Nanobody substitutions against an Asp23/Gls24 family protein

A threonine flanked by alanines sits at the centre of a helical site on the target, an Asp23/Gls24 family envelope stress response protein from Actinomycetes. All structures here are computed, as is every verdict on whether a change strengthens, weakens or maintains binding.

Target: MSSDEAPDQAEAVATAVLAVPGVHSLHAGLLGEAATYLPGRRVNGVRLGADDCEVHVVLAWDVPVLETADRVRVAVEPLVAGPVHVTVEDLAPQADQP

Starting nanobody: DVQLVESGGGLVHPGGSLRLSCAASGRTFSIIIMGWFRQAPGKDREFVAAIIRSVGIPYYADSVQGRFTISRDNDKNSVYLQMNSLKPEDTAVYYCAAPSEVIKVTDAEKYSYWGRGTQVTVSS

A model of the two together, with the target as the first chain:
């Protein structure tokens, strides 16, 4: 089974971002512009450009924002070839809280 | 559509080791992540480890970090959990699981496919 194709890359990036402590969720942007579109589905918060990768996140409000964003960048770097740009779109009151 | 079968459980003394296996079959090309959860009697299901299949990047619960190692063999559609330095509190039924979409790896309720589980007992 082939394992290194481009559709897998967006989903791998999204998974890695969501695994970083302090990340609440991925954010597709107001118009869905920060997303990767796949057959029958969408990966929010990841845009794979020709030369770069954008990730857009919502962070827990009580985390160190700059350090957490840097951890996101570091987590994504081994998955993509170019620079990784992290945008913090919003803060949430508590990570994964009802 | 996707079936997961665990094996390798058993009885072991504290400090011992076990290696669990999970074989996936069916529509396996759609599996992004494979994970391990465990459930002790009377407790909620607990995240143990997960791996991103395409790139082999692992994630671990704090309680097992440094003692357990998850790995994968994509040719066999399988993942493995090497459990070292086992403690009585590791006693549980261990389940293999996979989601149908991108999720936070620790969110058990978001996983779509589950195996039947394999018992691990660590007893002096």
């Amino acid at each position: 089974m082939s394992s290194d194709e481009a559709p897998d890359q967006a989903e791998a990036v999204a998974t890695a971002v969501l695994a970083v402590p302090g990340v609440h969720s991925l954010h597709a942007g107001l118009l869905g512009e920060a997303a990767t579109y796949l057959p029958g589905r969408r990966v929010n918060g990841v845009r794979l450009g020709a030369d770069d990768c954008e990730v857009h996140v919502v962070l827990a409000w009580d985390v160190p924002v700059l350090e957490t964003a840097d951890r996101v960048r570091v987590a994504v770097e081994p998955l993509v070839a170019g620079p990784v740009h992290v945008t913090v779109e919003d803060l949430a009151p508590q990570a994964d809280q009802p | 559509d996707v079936q997961l079968v665990e094996s390798g459980g058993g009885l072991v003394h504290p400090g011992g080791s076990l290696r669990l296996s999970c074989a996936a079959s069916g529509r396996t090309f759609s599996i992004i992540i494979m994970g391990w959860f465990r459930q002790a009697p009377g407790k909620d299901r607990e995240f143990v480890a997960a791996i991103i299949r395409s790139v082999g990047i692992p994630y671990y619960a704090d309680s097992v970090q440094g003692r357990f190692t998850i790995s994968r063999d994509n040719d066999k559609n399988s993942v493995y959990l090497q459990m070292n330095s086992l403690k009585p509190e590791d006693t549980a039924v261990y389940y293999c699981a996979a989601p149908s979409e991108v999720i936070k790896v620790t969110d058990a309720e978001k996983y779509s496919y589950w195996g039947r589980g394999t018992q691990v007992t660590v007893s002096s």

Substitutions are always in the nanobody, which is numbered sequentially rather than by an antibody scheme. Each mutant is made from, and compared with, the running best, initially the starting design.

1. Phe29Trp + Ile32Leu ranks about the same and is not kept. In CDR1, Phe29 has no steady contact, and tryptophan only grazes target Ala6 and Pro7. Ile32 lies against target Glu11, while leucine also reaches Pro7 and Ala12. This wider contact brings no clear predicted gain.

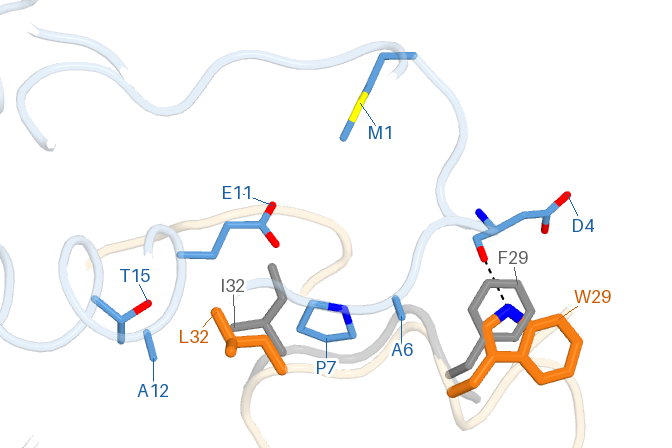
Phe29Trp + Ile32Leu near target Ala6, Pro7, Glu11 and Ala12, with old side chains gray, new ones orange and target residues blue. Only one of the repeated predictions is pictured each time, with dashes for its possible hydrogen bonds; only those that persist from model to model count as bonds in the text.

2. Val102Pro is far less likely to bind, by the model. Val102, in CDR3, rests against Glu11 and Ala14 of the target helix, whereas the mutant cannot be placed reliably. Proline removes a backbone NH and restricts the loop, which may spoil that fit.

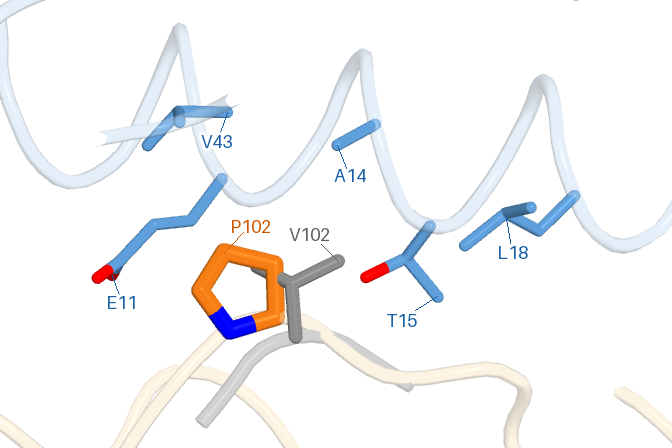
Val102Pro near target Glu11, Ala14 and Thr15.

3. Ile52Leu + Pro58Thr ranks worse. In CDR2, Ile52 covers target Ala12 and Thr15, while Pro58 makes no lasting contact. The mutant's pose is uncertain, and either the shifted branch at 52 or a loosened backbone at 58 could be responsible.

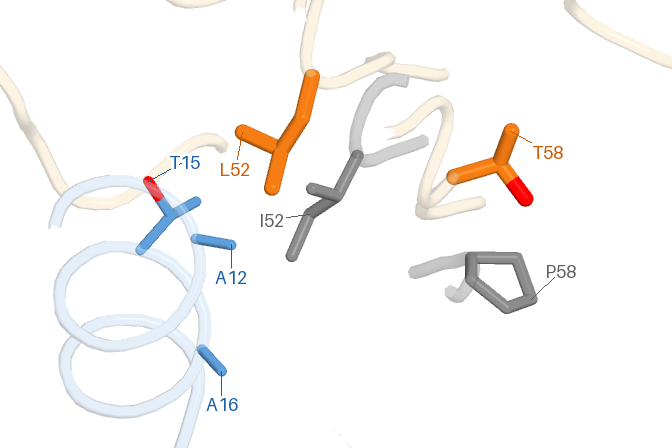
Ile52Leu + Pro58Thr near target Ala12, Thr15 and Ala16.

4. Thr28Leu + Lys104Met is predicted to be very harmful. Thr28 in CDR1 has no steady contact, but Lys104 in CDR3 lies along target Leu18 and hydrogen-bonds to the backbone of target Val23. No trustworthy pose emerges. Methionine cannot donate that bond, a plausible cause, although it is not tested alone.

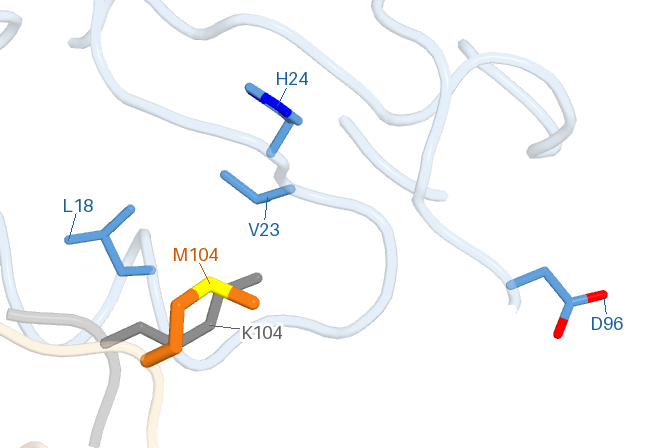
Lys104Met near target Leu18, Val23 and His24.

5. Thr28Phe + Val102His ranks far worse, leaving the complex poorly defined. A bulky, polar ring may fit badly where Val102 meets target Glu11 and Ala14, but the phenylalanine at 28 could also contribute.

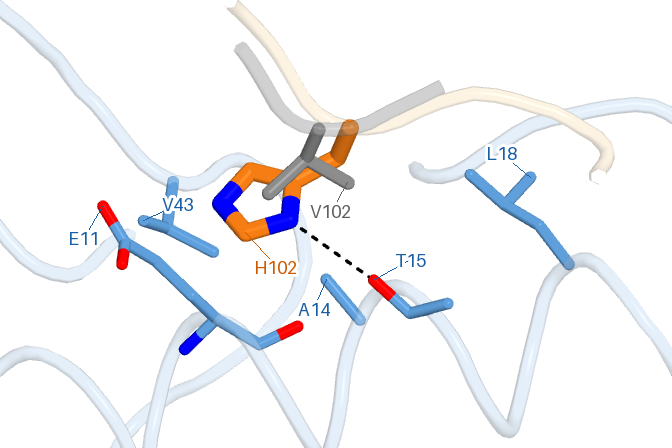
Val102His near target Glu11, Ala14 and Leu18.

6. With Ile52Phe, the model finds binding much less likely. Isoleucine's contacts with target Ala12 and Thr15 give way to an unreliable pose. Both side chains are hydrophobic, so the problem is probably shape: a rigid ring may need more room than this helix face allows.

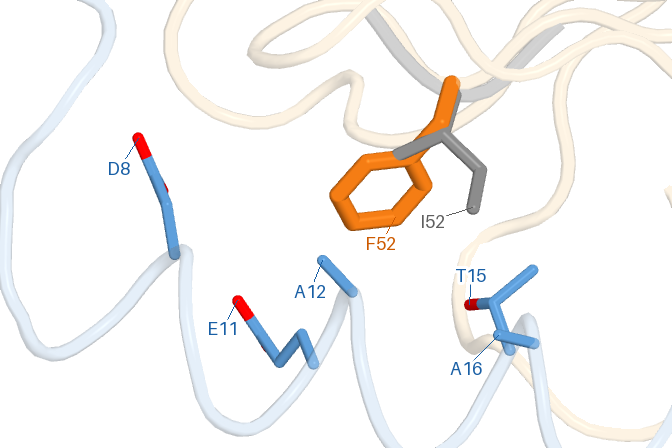
Ile52Phe, overlaid on the earlier design's pose, near target Ala12, Thr15 and Ala16.

7. Val102Gln ranks far below the running best and finds no dependable placement. The contact with target Glu11 and Ala14 seems to suit a compact nonpolar group better than a flexible amide, which would need hydrogen-bond partners if buried.

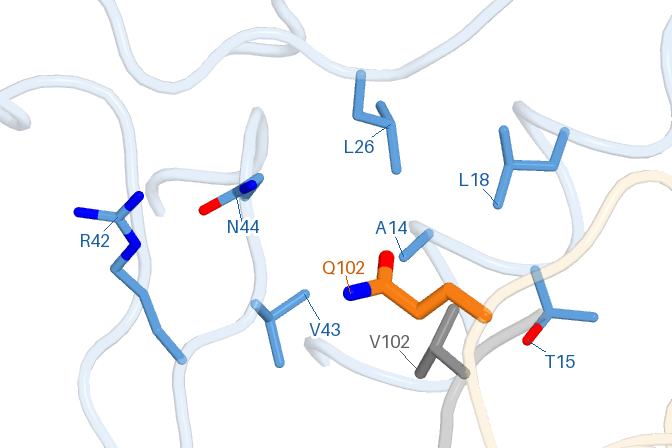
Val102Gln near target Ala14, Leu18 and Val43.

8. For Tyr59Gln, the prediction is substantial harm. Tyr59 in CDR2 leans on target Ala19, and without it the pose is uncertain. Glutamine probably cannot replace the broad ring surface that covers this alanine's methyl group.

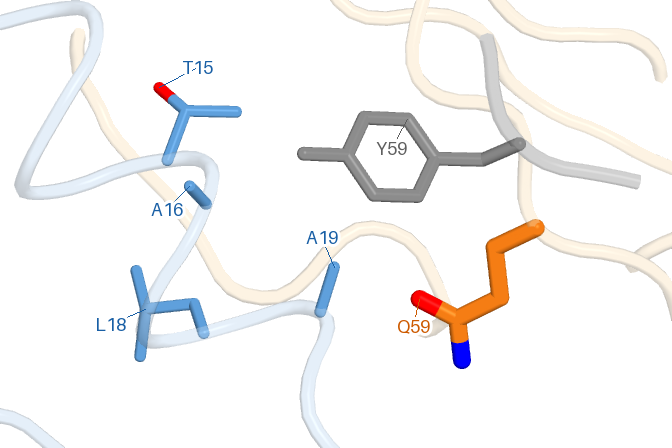
Tyr59Gln near target Ala16, Leu18 and Ala19.

9. Ile52Phe + Ser54Gly also ranks far worse, with no reliable complex. Glycine removes the CDR2 side chain that touches target Asp8 and adds flexibility, but does not rescue Phe52, which is already predicted to be harmful alone.

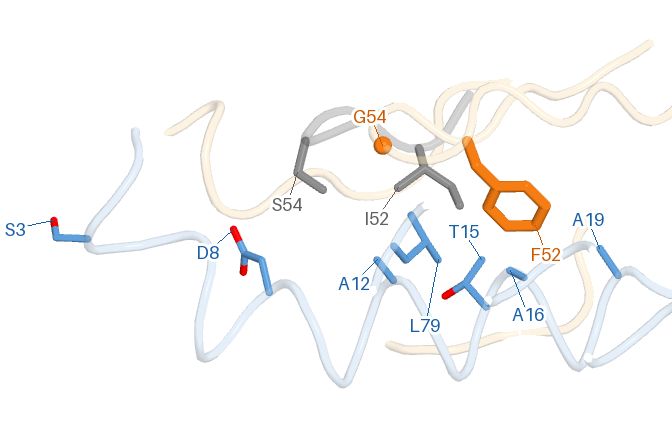
Ile52Phe + Ser54Gly near target Asp8, Ala12 and Thr15.

10. Val55Ala + Tyr59Phe is much less likely to bind, by the model, and its placement is doubtful. Alanine shortens the CDR2 side chain that reaches target Leu79, while phenylalanine keeps the ring that faces target Ala19 but drops its hydroxyl. Either loss could matter.

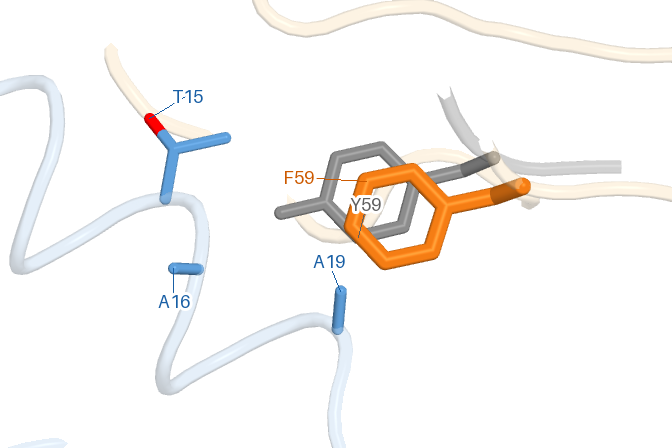
Tyr59Phe near target Thr15, Ala16 and Ala19.

11. Ile33Ala + Val102Lys is predicted to be strongly harmful, and the pose is unresolved. Alanine removes most of the CDR1 side chain covering target Thr15. Lysine might be expected to pair with target Glu11, but any such attraction apparently fails to offset the two lost nonpolar groups.

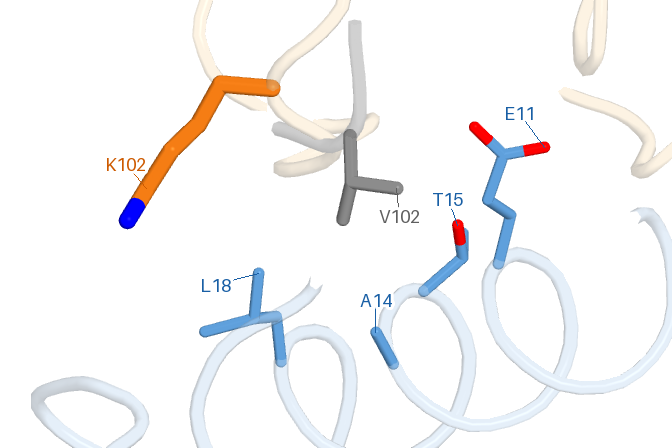
Val102Lys, overlaid on the earlier design's pose, near target Glu11, Ala14 and Thr15.

12. Ile33Leu ranks better and becomes the running best. Both isomers contact target Thr15, so no new partner explains the gain. Leucine branches farther from the backbone and may simply sit more comfortably against the threonine.

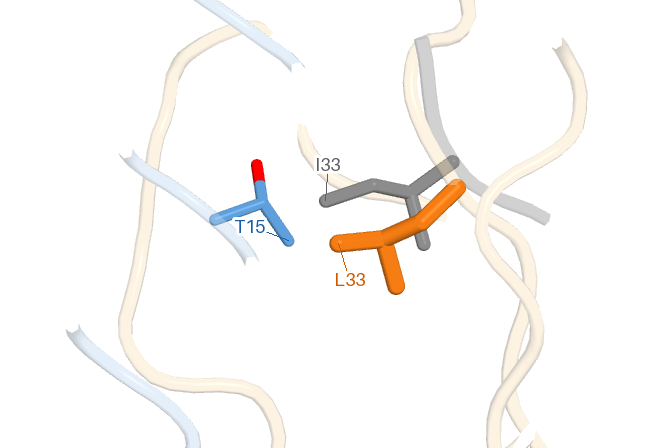
Ile33Leu beside target Thr15.

13. Phe29Leu + Val102Ile is predicted to be helpful and is carried forward. In the running best, Phe29 only brushes target Asp4 and Pro7. Leu29 settles against target Asp4, Glu5 and Ala6 and makes a backbone hydrogen bond to Asp4. Nanobody Arg27 now touches Asp4 too, and Ser30 adds another backbone bond to it. Ile102 keeps valine's branching and its contacts with target Glu11 and Ala14, while its extra carbon extends the reach to target Val43. Either substitution, or both, may account for the gain.

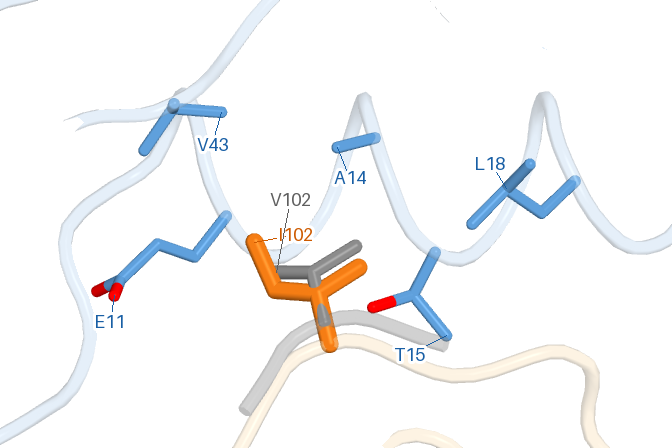
Val102Ile near target Glu11, Ala14 and Val43.

14. Leu29Val + Ile52Leu ranks far worse. The shorter Val29 loses steady contact with the target's N-terminal loop, and the Asp4 contacts of nanobody Arg27 and Ser30 disappear as well, suggesting that Leu29 anchors this segment. Leu52 retains target Ala12 and Thr15 but misses Ala16, which Ile52 reaches in the running best. The two effects cannot be separated.

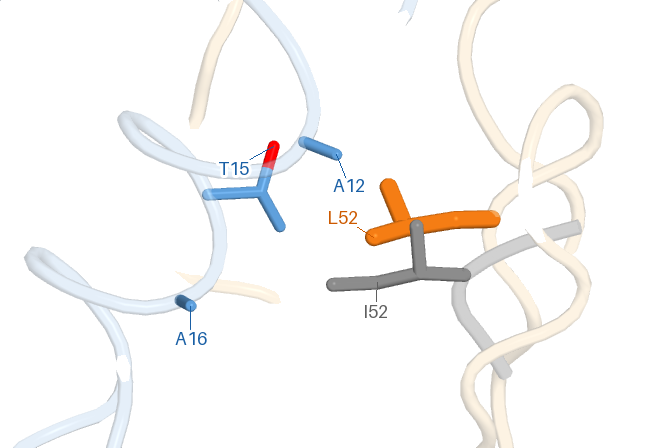
Ile52Leu near target Ala12, Thr15 and Ala16.

15. Lys104Arg + Val105Ala is more likely to bind, by the model, and replaces the running best. Lys104 touches target Leu18 and His24 and hydrogen-bonds only to the backbone of target Val23. Arg104 still lies along Leu18 but bonds to the backbones of Leu18, Val23 and His24. In CDR3, Ala105 gives up valine's contact with target Ala19. Arginine's several donors suit exposed carbonyls and offer the likelier explanation, though neither substitution is tested alone.

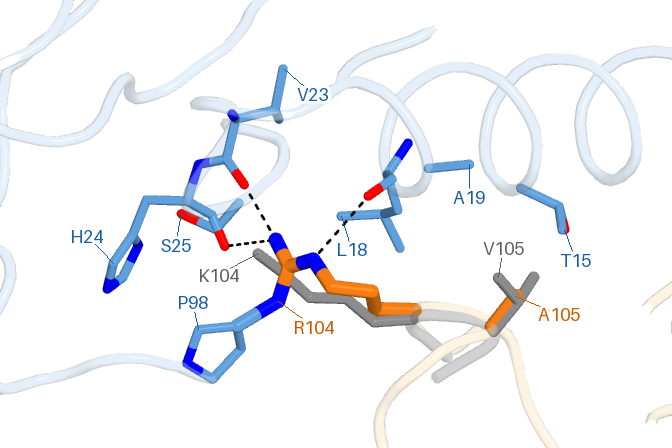
Lys104Arg + Val105Ala near target Leu18, Ala19, Val23 and His24.

16. Leu33Ala + Ile52Met is predicted to do considerable harm, and the model cannot settle on a pose. Both original residues meet target Thr15, with Ile52 also covering target Ala12 and Ala16. Trimming one and making the other unbranched and flexible probably disrupts this central patch.

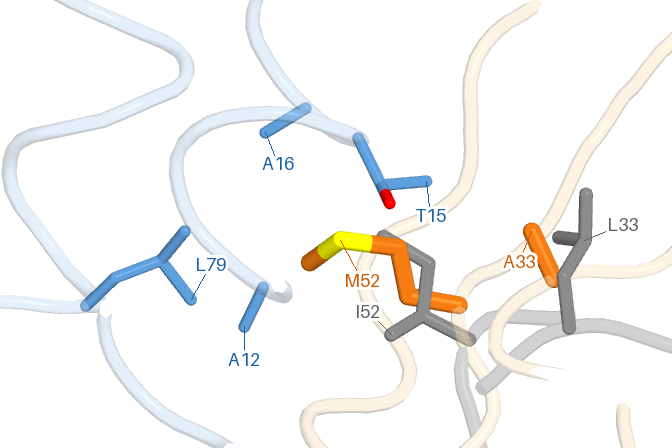
Leu33Ala + Ile52Met near target Ala12, Thr15 and Ala16.

17. Ile57Val + Tyr59Asp ranks far worse, without a credible pose. Valine shortens a CDR2 side chain that contacts target Leu79, and aspartate puts a charge where the ring meets target Ala19. The result with Tyr59Gln suggests that losing the ring could be enough.

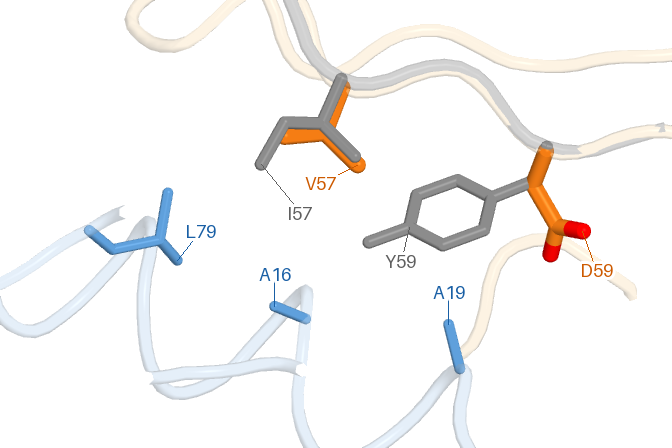
Ile57Val + Tyr59Asp, overlaid on the earlier design's pose, near target Ala16, Ala19 and Leu79.

The best design overall is mutant 15, carrying Phe29Leu + Ile33Leu + Val102Ile + Lys104Arg + Val105Ala. It ranks far better than the start, and its interface is predicted with confidence.

Final nanobody: DVQLVESGGGLVHPGGSLRLSCAASGRTLSIILMGWFRQAPGKDREFVAAIIRSVGIPYYADSVQGRFTISRDNDKNSVYLQMNSLKPEDTAVYYCAAPSEIIRATDAEKYSYWGRGTQVTVSS

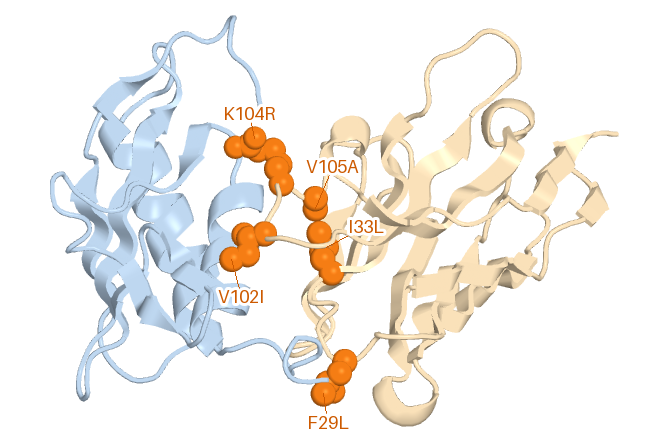
The final complex, with the target pale blue, the nanobody pale orange and side chains that differ from the start as orange spheres.

The predictions favor branched aliphatic side chains across this target's alanine-rich helix: nanobody Leu33 on target Thr15, Ile52 over Ala12, Thr15 and Ala16, and Ile102 against Glu11, Ala14 and the nearby strand's Val43. Position 32 appears to accept isoleucine or leucine. The favored design also keeps Tyr59 over target Ala19, and Val55 and Ile57 against target Leu79.

At the edges, the model favors hydrogen bonds involving backbone atoms. Nanobody Arg104 engages target Leu18, Val23 and His24, while residues 27 to 30, with leucine at 29, gather around target Asp4.

The clearest things to avoid, each predicted to be harmful alone, are phenylalanine at 52, glutamine at 59, and proline or glutamine at 102. Paired substitutions argue less directly against valine at 29, alanine at 33, leucine or methionine at 52, shorter side chains at 55 and 57, phenylalanine or aspartate at 59, histidine or lysine at 102, and losing the hydrogen-bond donor at 104.